Side-chain substitutions in a minibinder against a bacterial nucleotidyltransferase domain

The starting design was a helical minibinder of 66 residues that could not be placed with confidence on its target, a bacterial polymerase beta nucleotidyltransferase domain-containing protein. All structures and binding effects here were computed, so none should be taken as an experimental result.

Target sequence: MASADGEIAVLWLYGSRAKNTATETSDYDLAVAFHTPEKRPLERRLRPELLAQHWRNQLDLAEDMLSVVDINQAPIPLAMVIIRTGRVLQVNDPLRLAREENRISSMWELDYQFHVRKFATSDTQEPDCGN

Starting binder: SRRTFREFAAILQERGFDPDDFDQFPEMLDEFREYMAERGGAPSLEALYEAFMAAWLAFRRRVRRQ

Here is the predicted structure of the unmutated complex.
Amino acid sequence: MASADGEIAVLWLYGSRAKNTATETSDYDLAVAFHTPEKRPLERRLRPELLAQHWRNQLDLAEDMLSVVDINQAPIPLAMVIIRTGRVLQVNDPLRLAREENRISSMWELDYQFHVRKFATSDTQEPDCGN
Amino acid sequence: SRRTFREFAAILQERGFDPDDFDQFPEMLDEFREYMAERGGAPSLEALYEAFMAAWLAFRRRVRRQ
Repeated sequence: MASADGEIAVLWLYGSRAKNTATETSDYDLAVAFHTPEKRPLERRLRPELLAQHWRNQLDLAEDMLSVVDINQAPIPLAMVIIRTGRVLQVNDPLRLAREENRISSMWELDYQFHVRKFATSDTQEPDCGN
Repeated sequence: SRRTFREFAAILQERGFDPDDFDQFPEMLDEFREYMAERGGAPSLEALYEAFMAAWLAFRRRVRRQ
């Protein structure tokens, strides 16, 4: 699956196929950590889609059957779902995997505390010490 | 719960959200929290976030098939 070894440090599967709720027509939802960041903004946005097109061609899949997200571009809630409920399919750089898990967990704690205060004002106790 | 996120996906599409615009995620999450509050809320924030992400995936799939 990750035939582009020089590009991919970590590959995750998430979504229905990672949760065993998939059918034969379910999409493949993939996330990647690239070894080398793309510095140009437009090329950085296109990079995951180009990889998705490459894999769809290799696997003879329709355009809507496979998606790729760059873990470093994913919103923190999505990135957290990927690392907590997803399945690691390939690790070419185990140190990078650990760094991404630490980064996402740390950013999630900050994002979660902000949203807890914002979302819990009417329906729950203020969980200031619930960190 | 699957009915919840498919129903919400339709609301997001009707309101013109773009599932691929990650700058819109905070607003979509706010919409989902309000949607869930009207329906008895989620049992925890973790459950709320998990449900939101499932709804967002349904929304993305819905937009792609059109």

Each round altered the best design so far, the incumbent, and was judged against it.

In round 1, when R33W and R60Y were introduced, predicted binding declined. Both replaced an arginine with an aromatic residue, in binder helices 2 and 3 respectively. Neither design had a reliable pose, so contacts could not explain the decline, and the pair was dropped.

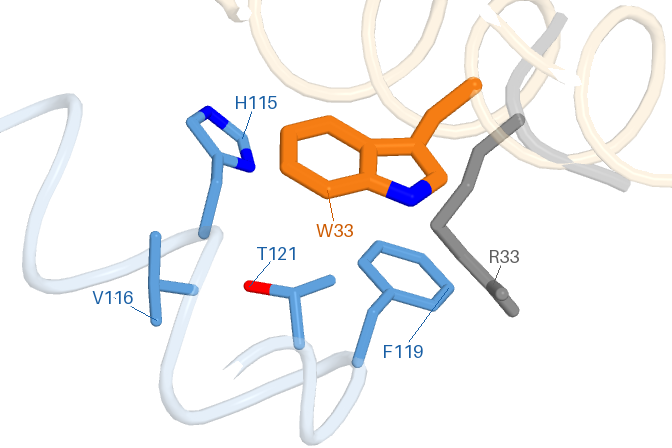
R33W near target His115, Val116 and Phe119, with the old side chain gray, the new one orange and target residues blue. Throughout, dashed lines are the polar contacts of just the one model drawn; the text counts only contacts that most of the models share.

Round 2 made two helix 3 substitutions, Y49H and L57K, which weakened modelled binding. Trading tyrosine and leucine for more polar side chains may have removed useful packing surface, but the binder's placement remained uncertain.

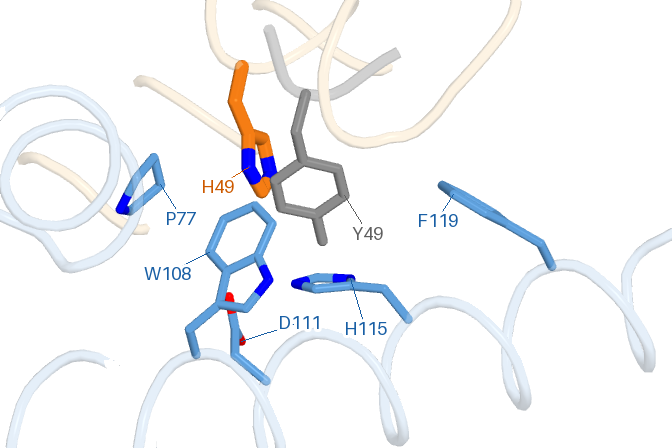
Y49H with target Pro77, Trp108, Asp111 and His115.

In round 3, the R60I variant's computed interaction lost strength against the incumbent. A long, positive side chain in helix 3 became a branched hydrophobe. Both variants lacking binder Arg60 had now fared worse, hinting that it was useful, though no dependable pose showed why.

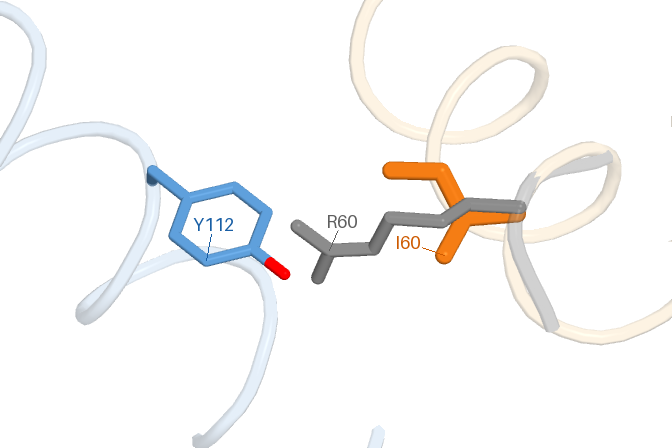
R60I beside target Tyr112, with the old binder laid onto the new pose.

The D30G variant of round 4 was expected to bind about as well as the incumbent. It removed an acidic side chain from helix 2, and the glycine made no lasting contact with the target. The starting design stayed in place.

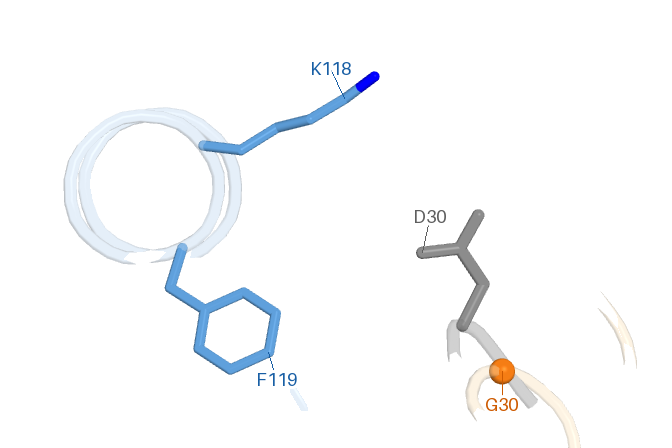
D30G with target Lys118 and Phe119.

Carrying R64E in round 5, the binder was predicted to attach less firmly. This reversed a charge near the end of helix 3, which would be costly beside an acidic surface, but there were no trustworthy contacts to check that against.

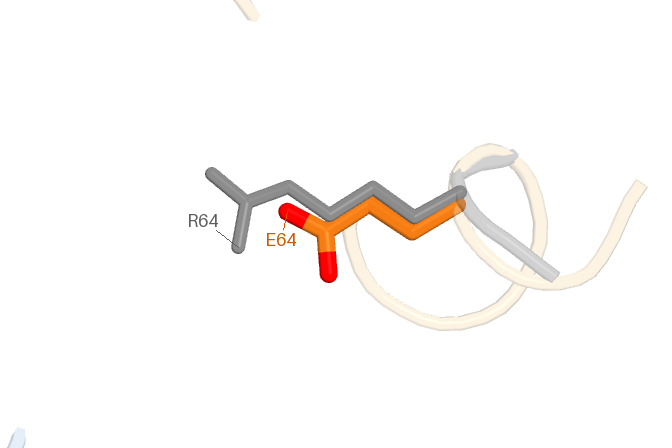
R64E, with the old binder laid onto the new pose and no target residue near enough to draw.

When F25M and E46F went in together in round 6, predicted binding improved greatly, and the binder took up a defined pose. Its Met25, in helix 2, rested on target Pro75, while Phe46, in helix 3, lay against target Met80, Val81, Arg84 and Thr85. That helical patch offers plenty of nonpolar surface, which plausibly suited a phenyl ring better than a carboxylate. The gain could not be divided between the substitutions, and both were carried forward.

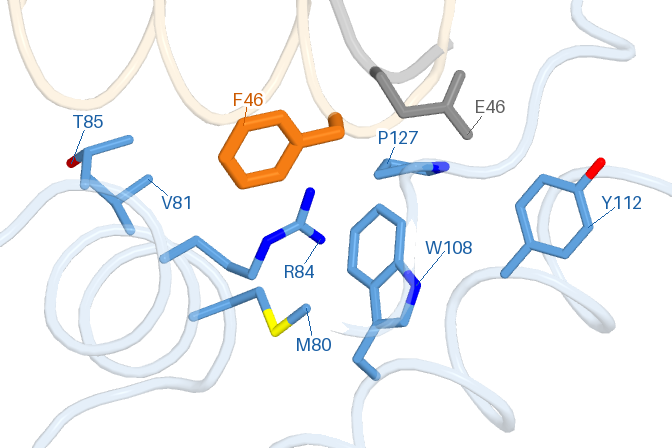
E46F with target Met80, Val81, Arg84, Thr85 and Trp108.

Round 7 brought a neighbouring pair, S44D and L45P, which sharply weakened modelled binding. Binder Ser44, in a loop, had no persistent partner, but Leu45 in helix 3 had nestled against target Trp108, Tyr112 and His115. The variant had no clear pose. Proline probably could not cover those rings as leucine had, although the added charge may also have mattered.

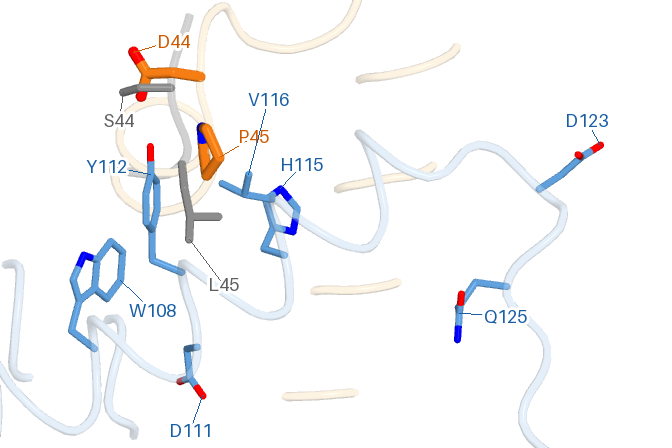
S44D and L45P with target Trp108, Asp111, Tyr112 and His115.

With P43R and F46V in round 8, the computed interaction lost much of its strength, and the placement became uncertain. The binder's loop residue Pro43 had not consistently engaged the target, whereas Phe46 had covered the patch around target Met80 and Val81. Valine may have been too small for that job, but the loop substitution could have contributed.

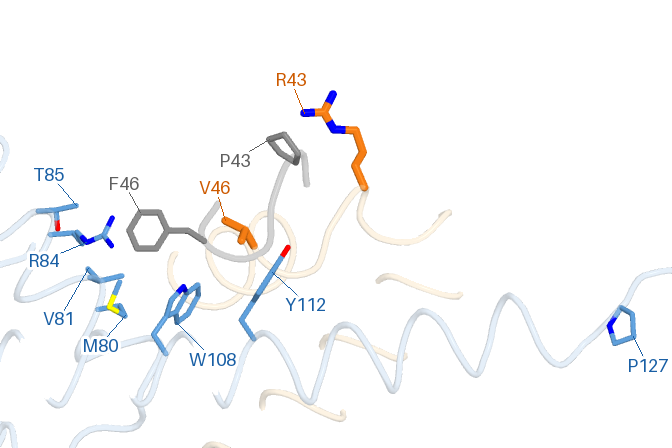
P43R and F46V with target Met80, Val81, Arg84 and Thr85.

Round 9's R33K variant was expected to bind far more weakly than the incumbent. Binder Arg33, in helix 2, had leaned on target Phe119; the lysine instead touched target His115 and hydrogen-bonded to it. The charge was unchanged, so arginine's reach or its flat guanidinium group, well suited to lying on a ring, may have been what counted.

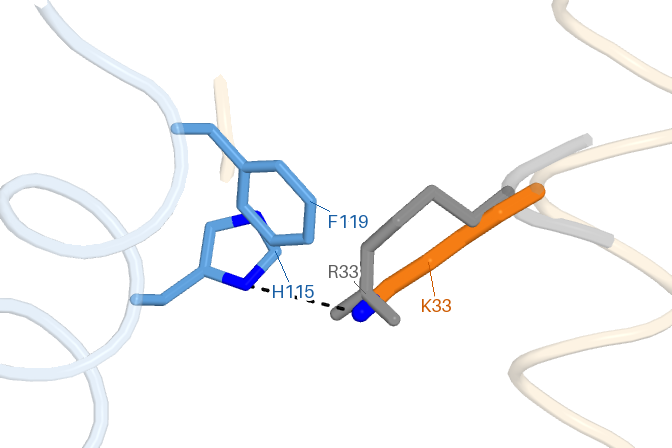
R33K with target His115 and Phe119.

Carrying R33I in round 10, the binder was predicted to hold on much less firmly. The pose became unreliable, leaving no clear replacement for the contact with target Phe119. Short, branched isoleucine was apparently no substitute for arginine's length and shape either.

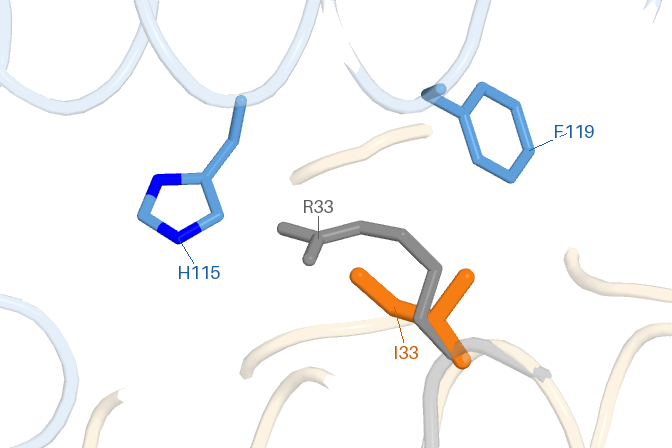
R33I with target His115 and Phe119.

When E31L and L45P were introduced in round 11, predicted binding fell steeply and no settled pose remained. Binder Glu31, in helix 2, had lacked a regular contact, unlike Leu45 among the target's aromatic rings. L45P had now fared badly with two different companions, making it the likely cause, though it was not tested alone.

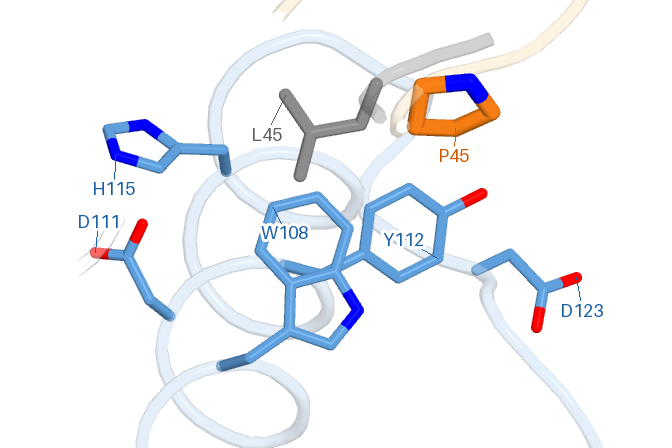
L45P with target Trp108, Asp111, Tyr112 and His115.

Round 12's helix 3 substitution, E50L, greatly weakened modelled binding. Binder Glu50 had formed a salt bridge with target Lys19, which leucine cannot do, and the variant could not be placed reliably. That charge pair presumably helped position the helix.

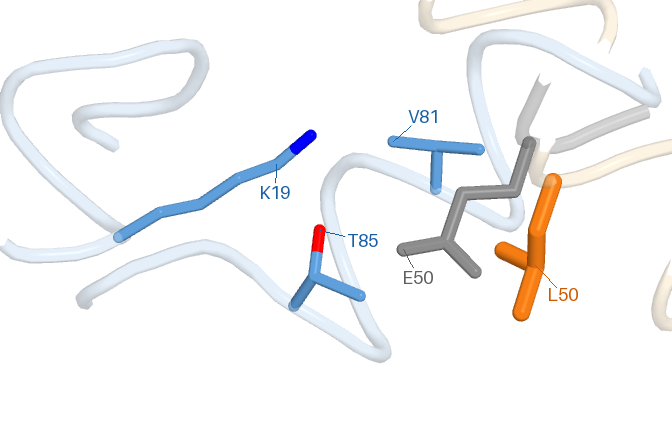
E50L with target Lys19, Val81 and Thr85.

In round 13, the variant with L45I and A54D lost predicted strength against the incumbent. Binder Ile45 touched target Tyr112 and Phe119, giving up leucine's contacts with Trp108 and His115. Further along helix 3, Asp54 formed a salt bridge with target Lys19, where alanine had had no stable partner. Binder Tyr49 also switched its hydrogen bond from target Asp111 to His115, and binder Arg64 stopped packing against target Asp64. The new salt bridge seemingly did not offset these shifts, and neither substitution was kept.

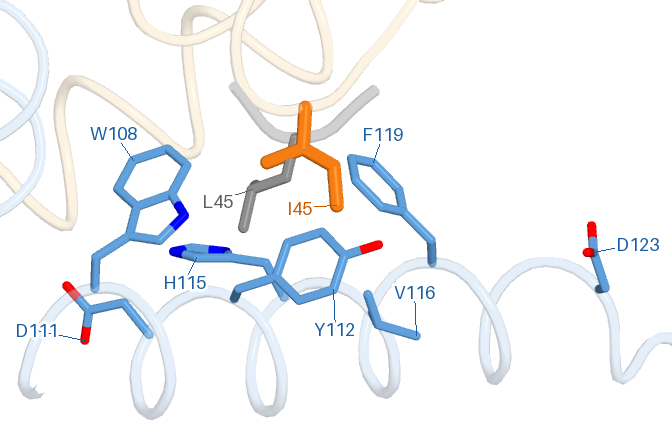
L45I with target Trp108, Tyr112, His115 and Phe119.

The A54Y variant of round 14 was expected to bind far more strongly than the incumbent. Tyrosine reached target Gly15 and Lys19, loop residues that alanine had not engaged, probably filling an empty space with its ring. Elsewhere, binder Met25, Leu29 and Glu50 gained packing against target Leu78, Pro77 and Val81 respectively, while binder Met53 and Arg64 lost theirs against target Pro77 and Asp64. This variant became the incumbent.

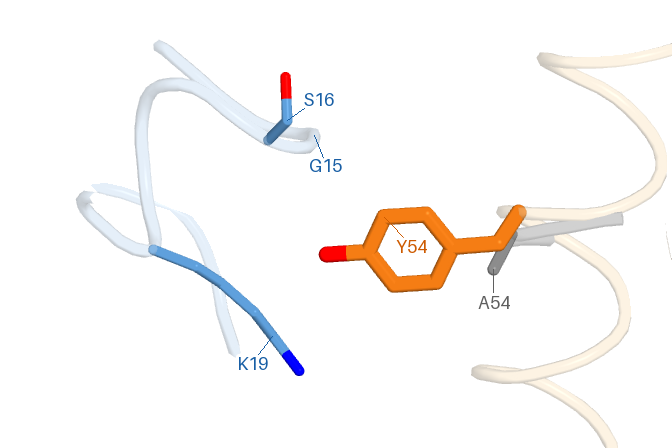
A54Y with target Gly15, Ser16 and Lys19.

Carrying R61L in round 15, the binder was predicted to attach less firmly. Its Arg61, in helix 3, had lain against target Asp27 in a salt bridge. Leucine instead touched target Asp64, and the salt bridge between binder Arg64 and target Glu49 also disappeared. This acidic region seemed to prefer a positive partner, so arginine stayed.

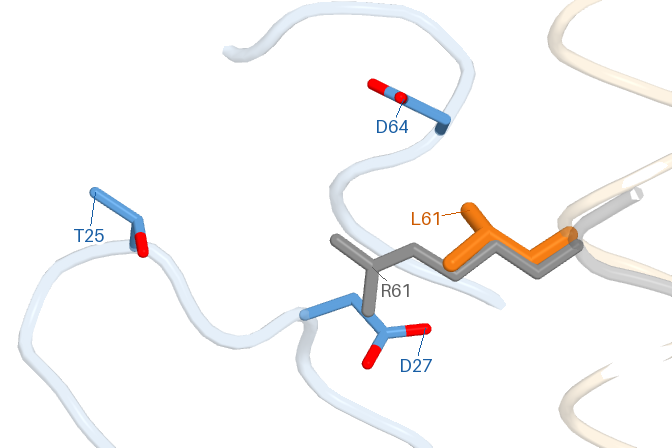
R61L with target Thr25, Asp27 and Asp64.

When M53V was introduced in round 16, predicted binding improved. In the middle of helix 3, methionine had contacted target Tyr14, Leu78 and Val81, and valine retained Leu78 and Val81. Binder Tyr54 gained a hydrogen bond to the backbone of target Gly15, and binder Arg64 again packed against target Asp64, although the packing that binder Met25, Leu29 and Glu50 had gained in round 14 was lost. The smaller side chain may have let the helix seat more favorably. M53V was carried forward.

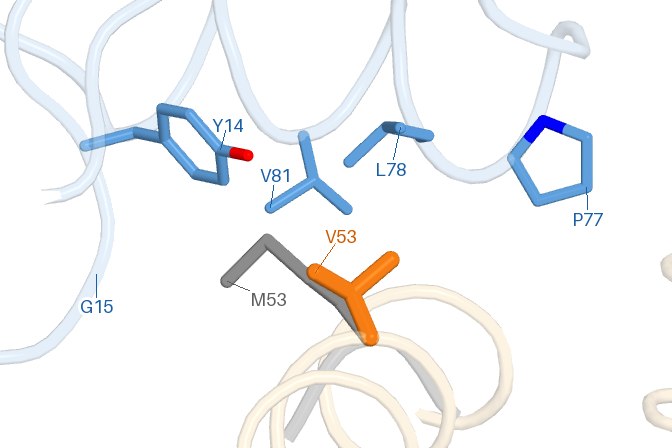
M53V with target Tyr14, Gly15, Leu78 and Val81.

Round 17's aromatic-to-aliphatic substitution, F46I, severely weakened modelled binding. Binder Phe46 had been touching target Met80, Val81, Arg84, Thr85 and Trp108, and with isoleucine there was no dependable pose. As a lone substitution, this supported the suspicion from round 8 that a smaller, branched hydrophobe could not span the patch.

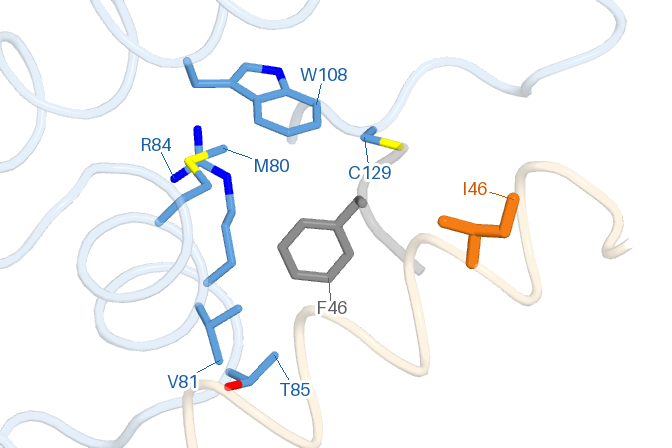
F46I with target Met80, Val81, Arg84, Thr85 and Trp108, the variant laid onto the earlier design's pose.

The best design overall came from round 16 and carried F25M, E46F, M53V and A54Y. It had a confidently modelled interface and was predicted to bind far better than the start.

Final binder: SRRTFREFAAILQERGFDPDDFDQMPEMLDEFREYMAERGGAPSLFALYEAFVYAWLAFRRRVRRQ

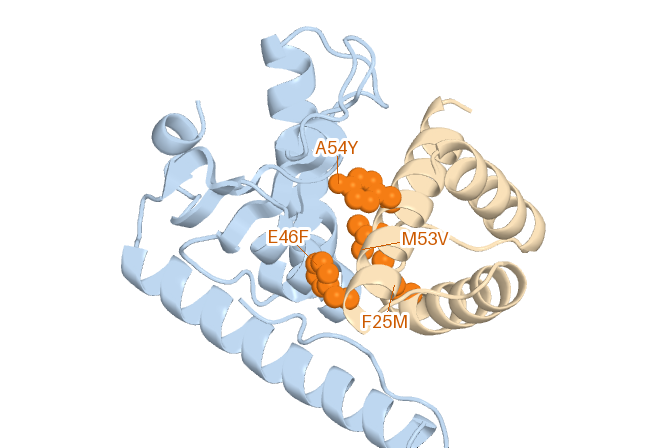
The final complex, with the target pale blue, the binder pale orange and side chains that differ from the start as orange spheres.

Taken together, the predictions favored a binder that presented helix 3 with closely fitted hydrophobic side chains. That meant Leu45 against target Trp108, Tyr112 and His115, the ring of Phe46 across the patch around target Met80, compact Val53 on target Leu78 and Val81, and Tyr54 reaching target Gly15 and Lys19. Binder Phe22, Met25, Tyr49 and Trp56 added packing around target Pro75, Pro77 and Leu78, and binder Leu57 met target Tyr14, though none of these was varied alone.

Around that core, the predictions favored complementary charges: binder Glu50 for target Lys19, and binder Arg60, Arg61, Arg64 and Arg65 for the acidic surface formed by target Asp27, Asp29, Glu49 and Asp64. They also favored keeping binder Arg33, even though it was not among the final interface contacts. The things to avoid were proline at binder position 45, smaller branched side chains at 46, and removing or reversing those charges. Even conservative-looking swaps such as R33K and F46I carried large predicted costs.